Mutating a nanobody against a plasmid stabilization system protein

The target is a plasmid stabilization system protein from the Patescibacteria group.

Target sequence: MIIRSHRNFKKQFDKLTKSQKNKFKERSNIFLQDEFYPTLNNHALKGEYEGCRSINIGGDLRAIYKKSSEEILFIAIGSHSSLYG

Starting nanobody, numbered sequentially along the chain: EVQLVESGGGLVKPGGSLRLSCAASGFTFRLFVMAWFRQAPGKEREFVSAISSDGSTYYADSVKGRFTISRDNAKNSLYLQMNSLRAEDTAVYYCAAQLLEHLDISDEDEWWYWGQGTLVTVSS

Co-folded model of the target and the binder:
């Protein structure tokens, strides 16, 4: 399995605070052990993110990913309003 | 807690060889991209080599053909075999880790976790 990031995710991640970046690193470790661990609130998305899933990083911060075959692609990270608003 | 611990540094004559090791813990090692960086006195830290989770390898031009990066996922360990060592290879060598495959591997700011380093001195 390969974990990749979309260029959009990288741009959004680079703008996060140090605390937010650290939170993503911690949550990614949980996600890798158990993709559907309850505190991640992992759920399928509809509309413009059809075929993607969301996980909670902390507070209002969400990461959006797409899983295929043997690859997980992180495509966006941001607040609920910045991702959907 | 994430830890990266380098070992295997030392004093070696030009033309000699050393093998560096990095023991990793606190993350799913087999899924991470692993790298070696180095920092010579008075210089910026520079990329040496990286190995992806699928085993693909990358090398800085200055070390290509002389250094070999490898990993052992069963032992959570990263290695750097350094051959034909030169005085210019004298540096503190650092182990680094990142989960995401699509990054600028030569940019030190792209890496999530770092070890404390191990000193390699190439001197007559």
């Amino acid at each position: 399995m390969i974990i990749r990031s979309h260029r959009n995710f990288k741009k959004q991640f680079d703008k996060l605070t140090k605390s937010q970046k650290n939170k993503f690193k911690e949550r990614s470790n949980i996600f890798l052990q158990d993709e559907f661990y309850p505190t991640l609130n992992n759920h399928a998305l509809k509309g413009e993110y059809e075929g993607c899933r969301s996980i909670n990083i902390g507070g209002d911060l969400r990461a959006i990913y797409k899983k295929s075959s043997e690859e997980i692609l992180f495509i966006a990270i941001g607040s609920h309003s910045s991702l959907y608003g | 807690e994430v830890q990266l611990v380098e070992s295997g540094g030392g004093l070696v004559k030009p033309g000699g060889s050393l093998r560096l090791s990095c023991a990793a813990s606190g993350f799913t090692f087999r899924l991470f991209v692993m790298a070696w960086f180095r920092q010579a006195p008075g210089k910026e830290r520079e990329f040496v080599s990286a190995i992806s989770s699928d085993g693909s390898t990358y090398y800085a031009d200055s070390v290509k053909g002389r250094f070999t990066i490898s990993r052992d996922n069963a032992k959570n360990s990263l290695y750097l075999q350094m051959n034909s060592l030169r005085a210019e290879d004298t540096a503190v060598y650092y182990c680094a880790a990142q989960l995401l495959e699509h990054l600028d591997i030569s940019d030190e700011d792209e890496w999530w976790y770092w070890g404390q380093g191990t000193l390699v001195t190439v001197s007559s």

Every structure here is computed, as is every verdict on whether a mutation strengthens, weakens or preserves binding; nothing is measured.

1. D109S replaces Asp109, a residue in the binder's CDR3 loop that has no lasting contact with the target. The mutation is predicted to be neutral, so the starting design remains the incumbent, the best design so far and the one on which the next trial builds. Ser109 makes no lasting contact either, which suggests that the charge here matters little to the interface.

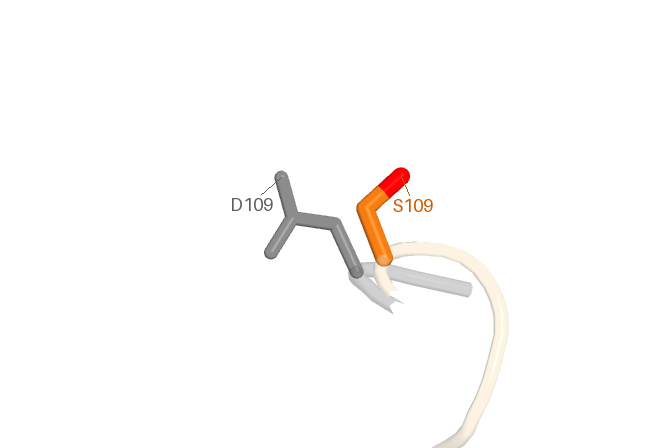
Close-up of D109S, with the old side chain gray and the new one orange; target residues, blue in close-ups, are too distant to be drawn here. Throughout, dashed lines are the polar contacts of just the one model drawn; the text goes by what most predictions agree on, which may be fewer bonds.

2. E110R reverses the charge of CDR3's Glu110, which forms a salt bridge with target Lys10 while lying near the similarly charged target Asp14. Predicted binding is weaker, and the mutation is dropped. The variant cannot be placed reliably on the target, so its contacts are unknown. Plausibly, trading attraction to Lys10 for repulsion costs more than arginine could gain from Asp14.

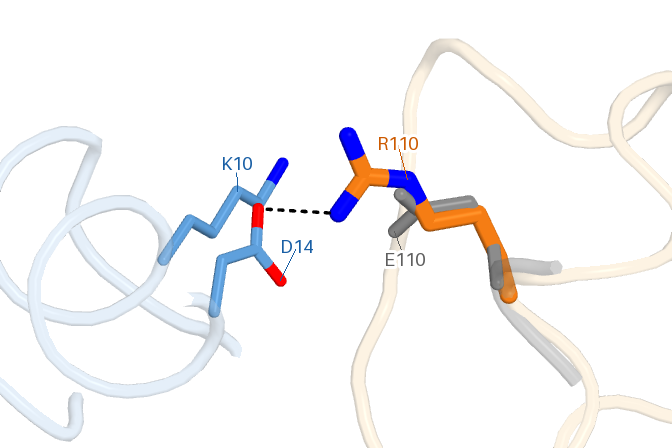
E110R, shown with target Lys10 and Asp14.

3. G26T gives a side chain to Gly26 in CDR1, which only grazes target Asn29. The change is expected to hurt, and the incumbent stands. No dependable model of the complex emerges to explain why. Glycine allows backbone angles that a branched residue such as threonine disfavors, so an altered loop shape is one possibility.

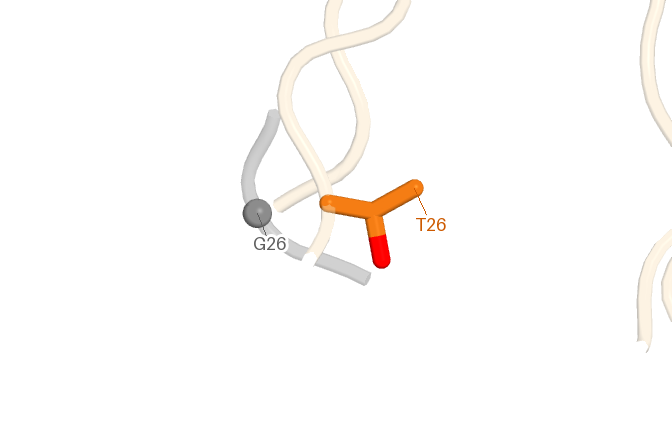
G26T, with no target residue near enough to be drawn.

4. H102N replaces His102 in CDR3, which rests against target Arg4 and hydrogen-bonds to it. The variant is far superior by the score and becomes the incumbent. Asn102 hydrogen-bonds to both the backbone and the side chain of Ser5, on a target strand. Elsewhere, binder Asp54 loses contact with target Ile2, and binder Leu100 with target Phe74. The short amide seems to match the strand's polar groups well enough to outweigh those losses.

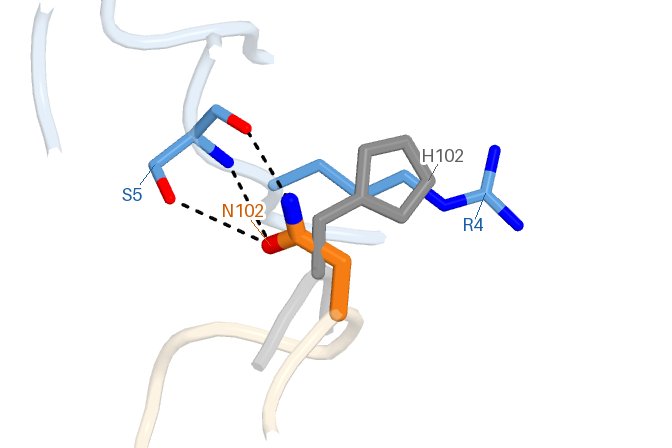
H102N, shown with target Arg4 and Ser5.

5. T28L puts a larger, nonpolar side chain in place of CDR1's Thr28, which lightly brushes Leu32 and Gln33 on a target helix. It is predicted to be strongly deleterious and is not kept. Leu28 sits more fully against both residues, and binder Leu100 gains contact with target Ile3. These added contacts do not explain the loss, though the extra bulk may be awkward beside the helix.

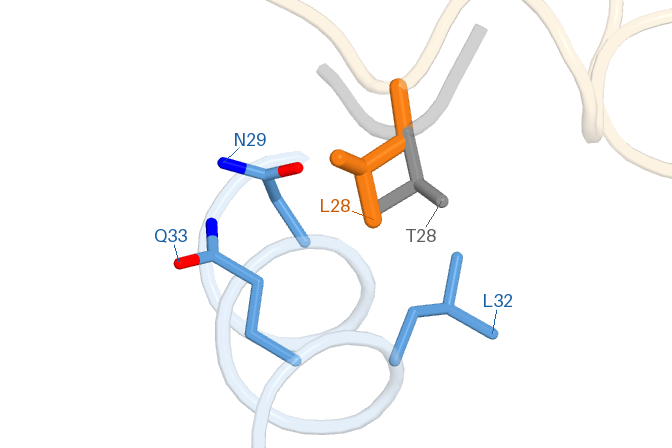
T28L beside target Asn29, Leu32 and Gln33.

6. N102T exchanges binder Asn102, with its hydrogen bonds to target Ser5, for another small polar residue. Predicted binding is much weaker, so asparagine stays. Thr102 has no persistent contact with the target, and the nanobody shifts position. Polarity alone appears insufficient: threonine's hydroxyl lies closer to its own backbone and probably cannot reproduce the amide's geometry.

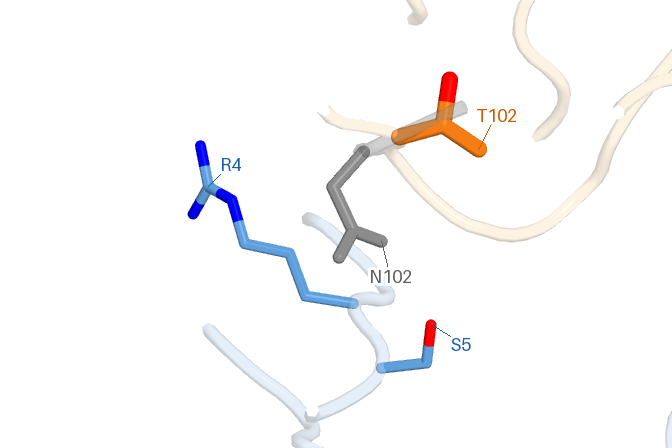
N102T, shown with target Arg4 and Ser5.

7. F27W enlarges the aromatic side chain of Phe27 in CDR1, a residue in only marginal contact with target Asn29. The variant is far inferior by the score and is set aside. Trp27 has the same marginal contact, so the interface offers no explanation. Phenylalanine here often supports CDR1 from within an antibody domain, and tryptophan may disturb that support.

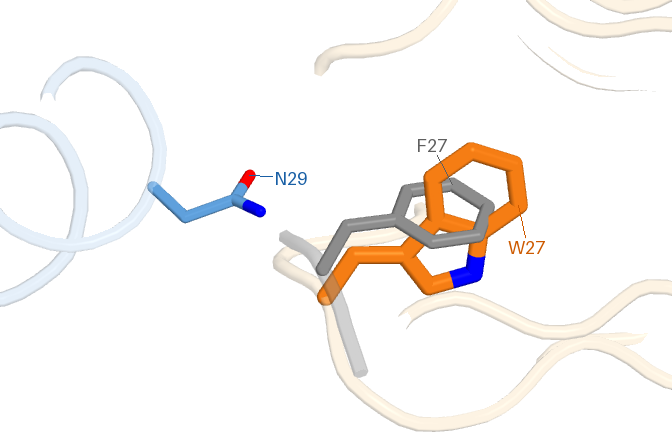
F27W beside target Asn29.

8. N102Y places a large ring with a hydroxyl where binder Asn102 hydrogen-bonds to target Ser5. This is expected to hurt greatly, and the incumbent is unchanged. The modelling finds no trustworthy arrangement of the two proteins. A likely reason is that tyrosine carries its polar group too far out to replace the amide against the strand.

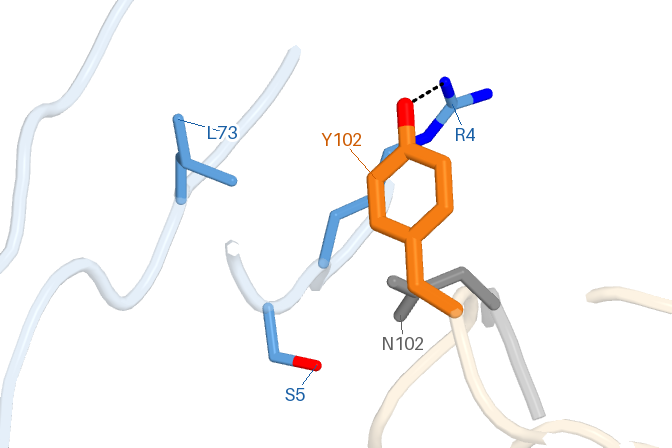
N102Y, shown with target Arg4, Ser5 and Leu73.

9. N102E substitutes a longer, negatively charged side chain for the same Asn102, the binder's partner for target Ser5. The mutation is predicted to be deleterious and is discarded. Glu102 lies against target Arg4 and forms a salt bridge with it, but the bonds to Ser5 are gone. A carboxylate cannot donate hydrogen bonds as an amide can, and the new charge pair apparently does not make up the difference.

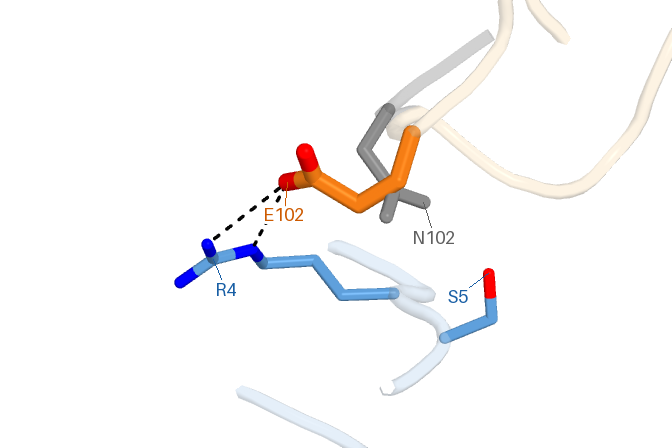
N102E, shown with target Arg4 and Ser5.

10. L100E introduces a charge at Leu100 in CDR3, which leans on target Ser5. Predicted binding is far weaker, and leucine is retained. The variant's placement is too uncertain for contacts to be read. The surrounding target surface includes the nonpolar Ile3, Phe9 and Phe74, where a carboxylate would probably shed water with little compensation.

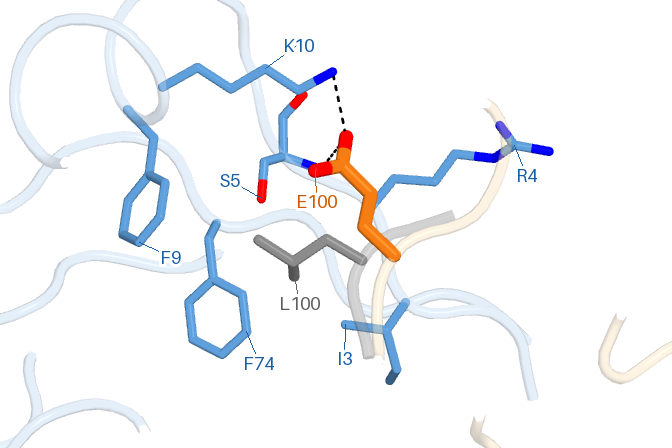
L100E among target Ile3, Arg4, Ser5, Phe9, Lys10 and Phe74.

11. E101N shortens and neutralizes CDR3's Glu101, which touches target Ile2 and shares a backbone-to-backbone hydrogen bond with target Ile3. The mutation is expected to help, and H102N/E101N becomes the incumbent. Asn101 keeps both interactions and adds a hydrogen bond to the backbone of Ile3, while binder Asn102 now rests against target Arg4. The new amide likely fastens the loop more closely along the strand.

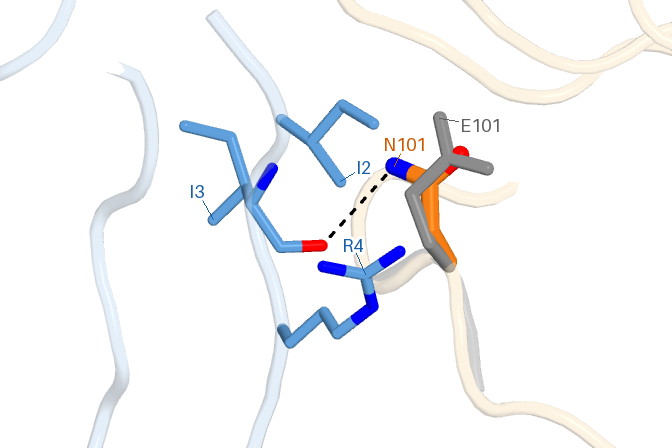
E101N alongside target Ile2, Ile3 and Arg4.

12. N102Y is now made on the new incumbent, where binder Asn102 contacts target Arg4 and Ser5 and hydrogen-bonds to the latter's backbone and side chain. By the score the variant is far inferior, and it is dropped. Tyr102 lies against target Lys10 instead, and binder Leu100 picks up target Phe9. These contacts seem a poor exchange for asparagine's hold on the strand.

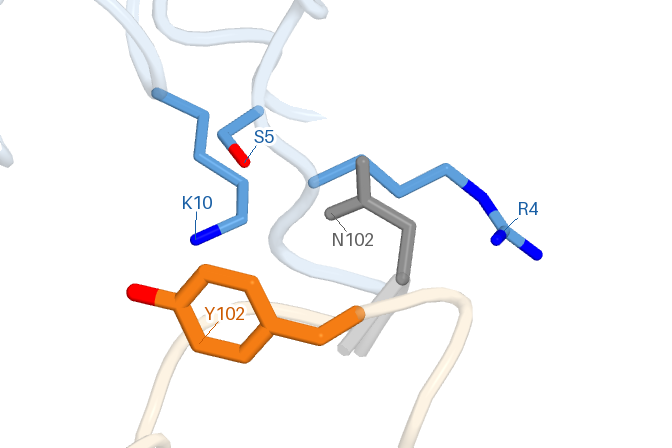
N102Y, shown with target Arg4, Ser5 and Lys10.

13. T28P alters binder Thr28, which in this incumbent touches target Leu32 and hydrogen-bonds to target Asn29 through both backbone and side chain. Predicted binding is about the same, so the incumbent keeps its place. Pro28 retains the Leu32 contact without the hydrogen bonds, suggesting that they contribute little overall.

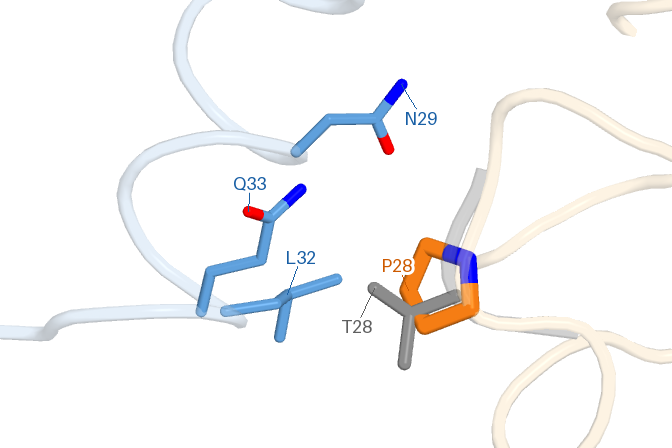
T28P beside target Asn29, Leu32 and Gln33.

14. T28S removes a methyl group from the same Thr28, the binder's neighbor to target Asn29 and Leu32. It is predicted to be neutral and is not carried forward. Ser28 also keeps the Leu32 contact and loses the bonds to Asn29. With serine and proline tolerated and leucine strongly disfavored earlier, compactness may matter more here than hydrogen bonding.

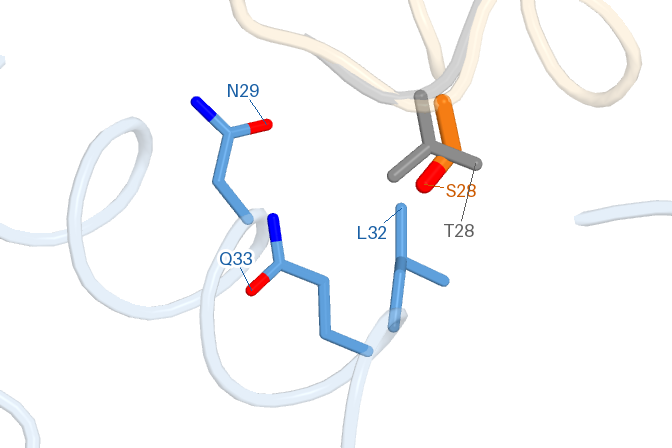
T28S beside target Asn29, Leu32 and Gln33.

15. Y113R replaces Tyr113 of CDR3, which lies against Lys25 on a target helix. The change is expected to hurt badly, and tyrosine stays. No reliable binding geometry is found for the variant. An aromatic ring is a good partner for lysine's hydrocarbon stem and charged tip, whereas arginine would presumably bring two positive charges together.

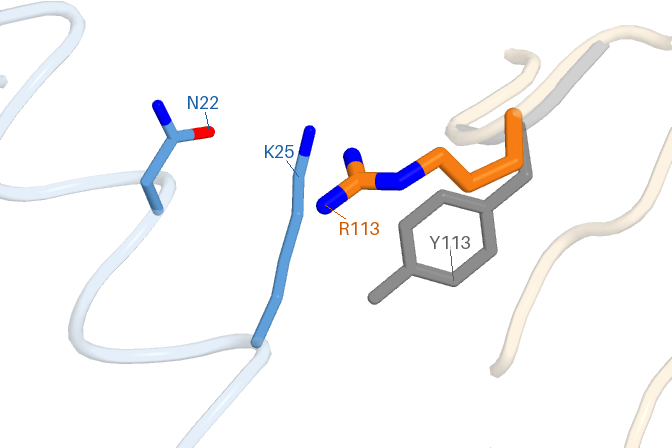
Y113R, with the variant laid onto the earlier design's pose, shown with target Asn22 and Lys25.

16. I105P puts a backbone-constraining proline at Ile105, a CDR3 residue without sustained target contact. The variant is about level by the score, leaving the incumbent in place. Pro105 also stays clear of the target. Binder Leu103 gains contact with target Lys10, binder Glu110 comes near the like charge of target Asp14, and binder Asn102 loses its bond to the side chain of target Ser5. These changes may be minor or may cancel out.

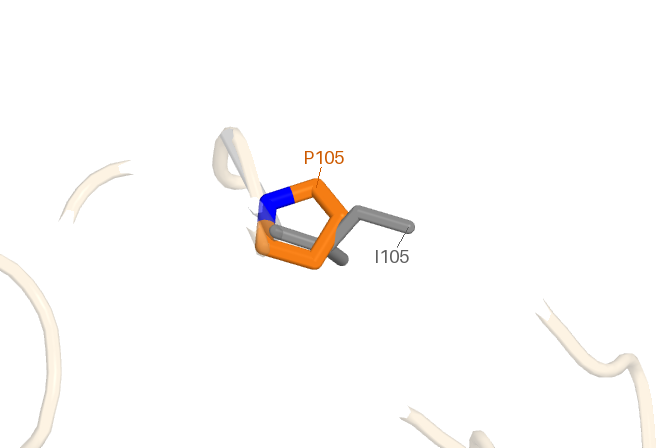
I105P, with no target residue near enough to be drawn.

17. L100F swaps binder Leu100, whose contact in the incumbent is target Ser5, for a larger aromatic residue. The mutation is predicted to be beneficial, making H102N/E101N/L100F the incumbent. Phe100 reaches target Ile3, Arg4, Ser5, Phe9, Phe24 and Phe74. Binder Asn102 gives up its bond to the Ser5 side chain but keeps the one to the backbone. The ring probably fills this nonpolar, aromatic patch better than leucine, which also fits the poor result with glutamate.

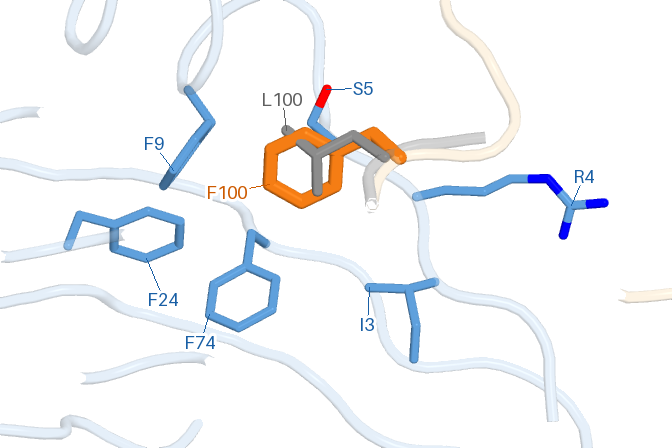
L100F among target Ile3, Arg4, Ser5, Phe9, Phe24 and Phe74.

18. N102W brings tryptophan to binder position 102, where asparagine touches target Arg4 and hydrogen-bonds to the backbone of target Ser5. Predicted binding is much weaker, and the mutation is rejected. Trp102 rests on target Ser5 and Lys10 without that hydrogen bond. Of the residues tried here, only asparagine is seen to bond to the Ser5 backbone, which may be why it is preferred.

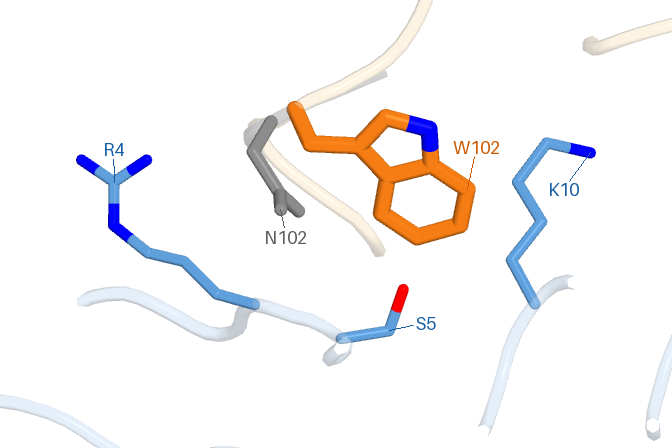
N102W, shown with target Arg4, Ser5 and Lys10.

19. W112D puts a small acidic residue in place of CDR3's Trp112, which sits against target Phe24 and Lys25. It is predicted to be strongly deleterious, and the incumbent stands. Asp112 still touches Lys25 and forms a salt bridge with it, but no longer reaches Phe24, and binder Leu99 loses contact with target Leu32. The charge pair apparently cannot replace the broad nonpolar surface of the indole ring.

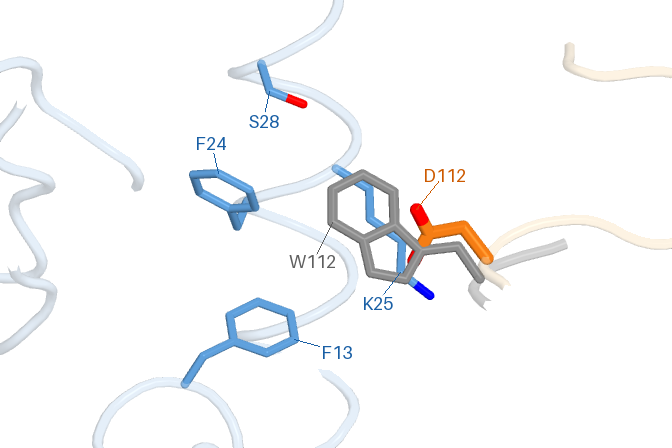
W112D, shown with target Phe13, Phe24, Lys25 and Ser28.

The best design overall is L100F/E101N/H102N, with three adjacent mutations in CDR3. It is far superior to the starting design by the score, and its interface is modelled with confidence.

Final sequence: EVQLVESGGGLVKPGGSLRLSCAASGFTFRLFVMAWFRQAPGKEREFVSAISSDGSTYYADSVKGRFTISRDNAKNSLYLQMNSLRAEDTAVYYCAAQLFNNLDISDEDEWWYWGQGTLVTVSS

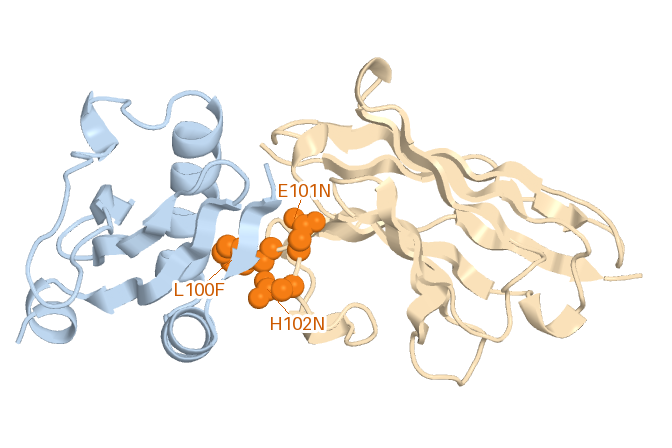
The whole final complex, with the target pale blue, the binder pale orange and the side chains of L100F/E101N/H102N as orange spheres.

The predictions favor a binder whose CDR3 runs along the target strand from Ile2 to Ser5 and fills the nonpolar patch beside it. At binder position 100 they prefer phenylalanine, which reaches target Ile3, Phe9, Phe24 and Phe74. At 101 and 102 they prefer asparagine, whose short, neutral amide can hydrogen-bond to the target backbone at Ile3 and Ser5, respectively.

Around this center, they favor keeping the binder's aromatic Trp112 against target Phe24 and Lys25, its Tyr113 against Lys25, and its acidic Glu110 opposite target Lys10. Binder Thr28, Leu31 and Leu99 gather around target Leu32, though the two leucines are untested. In CDR1, Gly26 and Phe27 fare better than the larger residues tried, and position 28 accepts compact threonine, serine or proline. Binder positions 105 and 109, which lack lasting target contact, tolerate the substitutions made there.

The predictions argue against an acidic residue at binder position 100 or 112, arginine at 110 or 113, added bulk at 26 through 28, and every alternative tried to Asn102. A new salt bridge or a wider contact is not enough in these models if it costs the bond to the target's backbone or an aromatic contact with its nonpolar surface.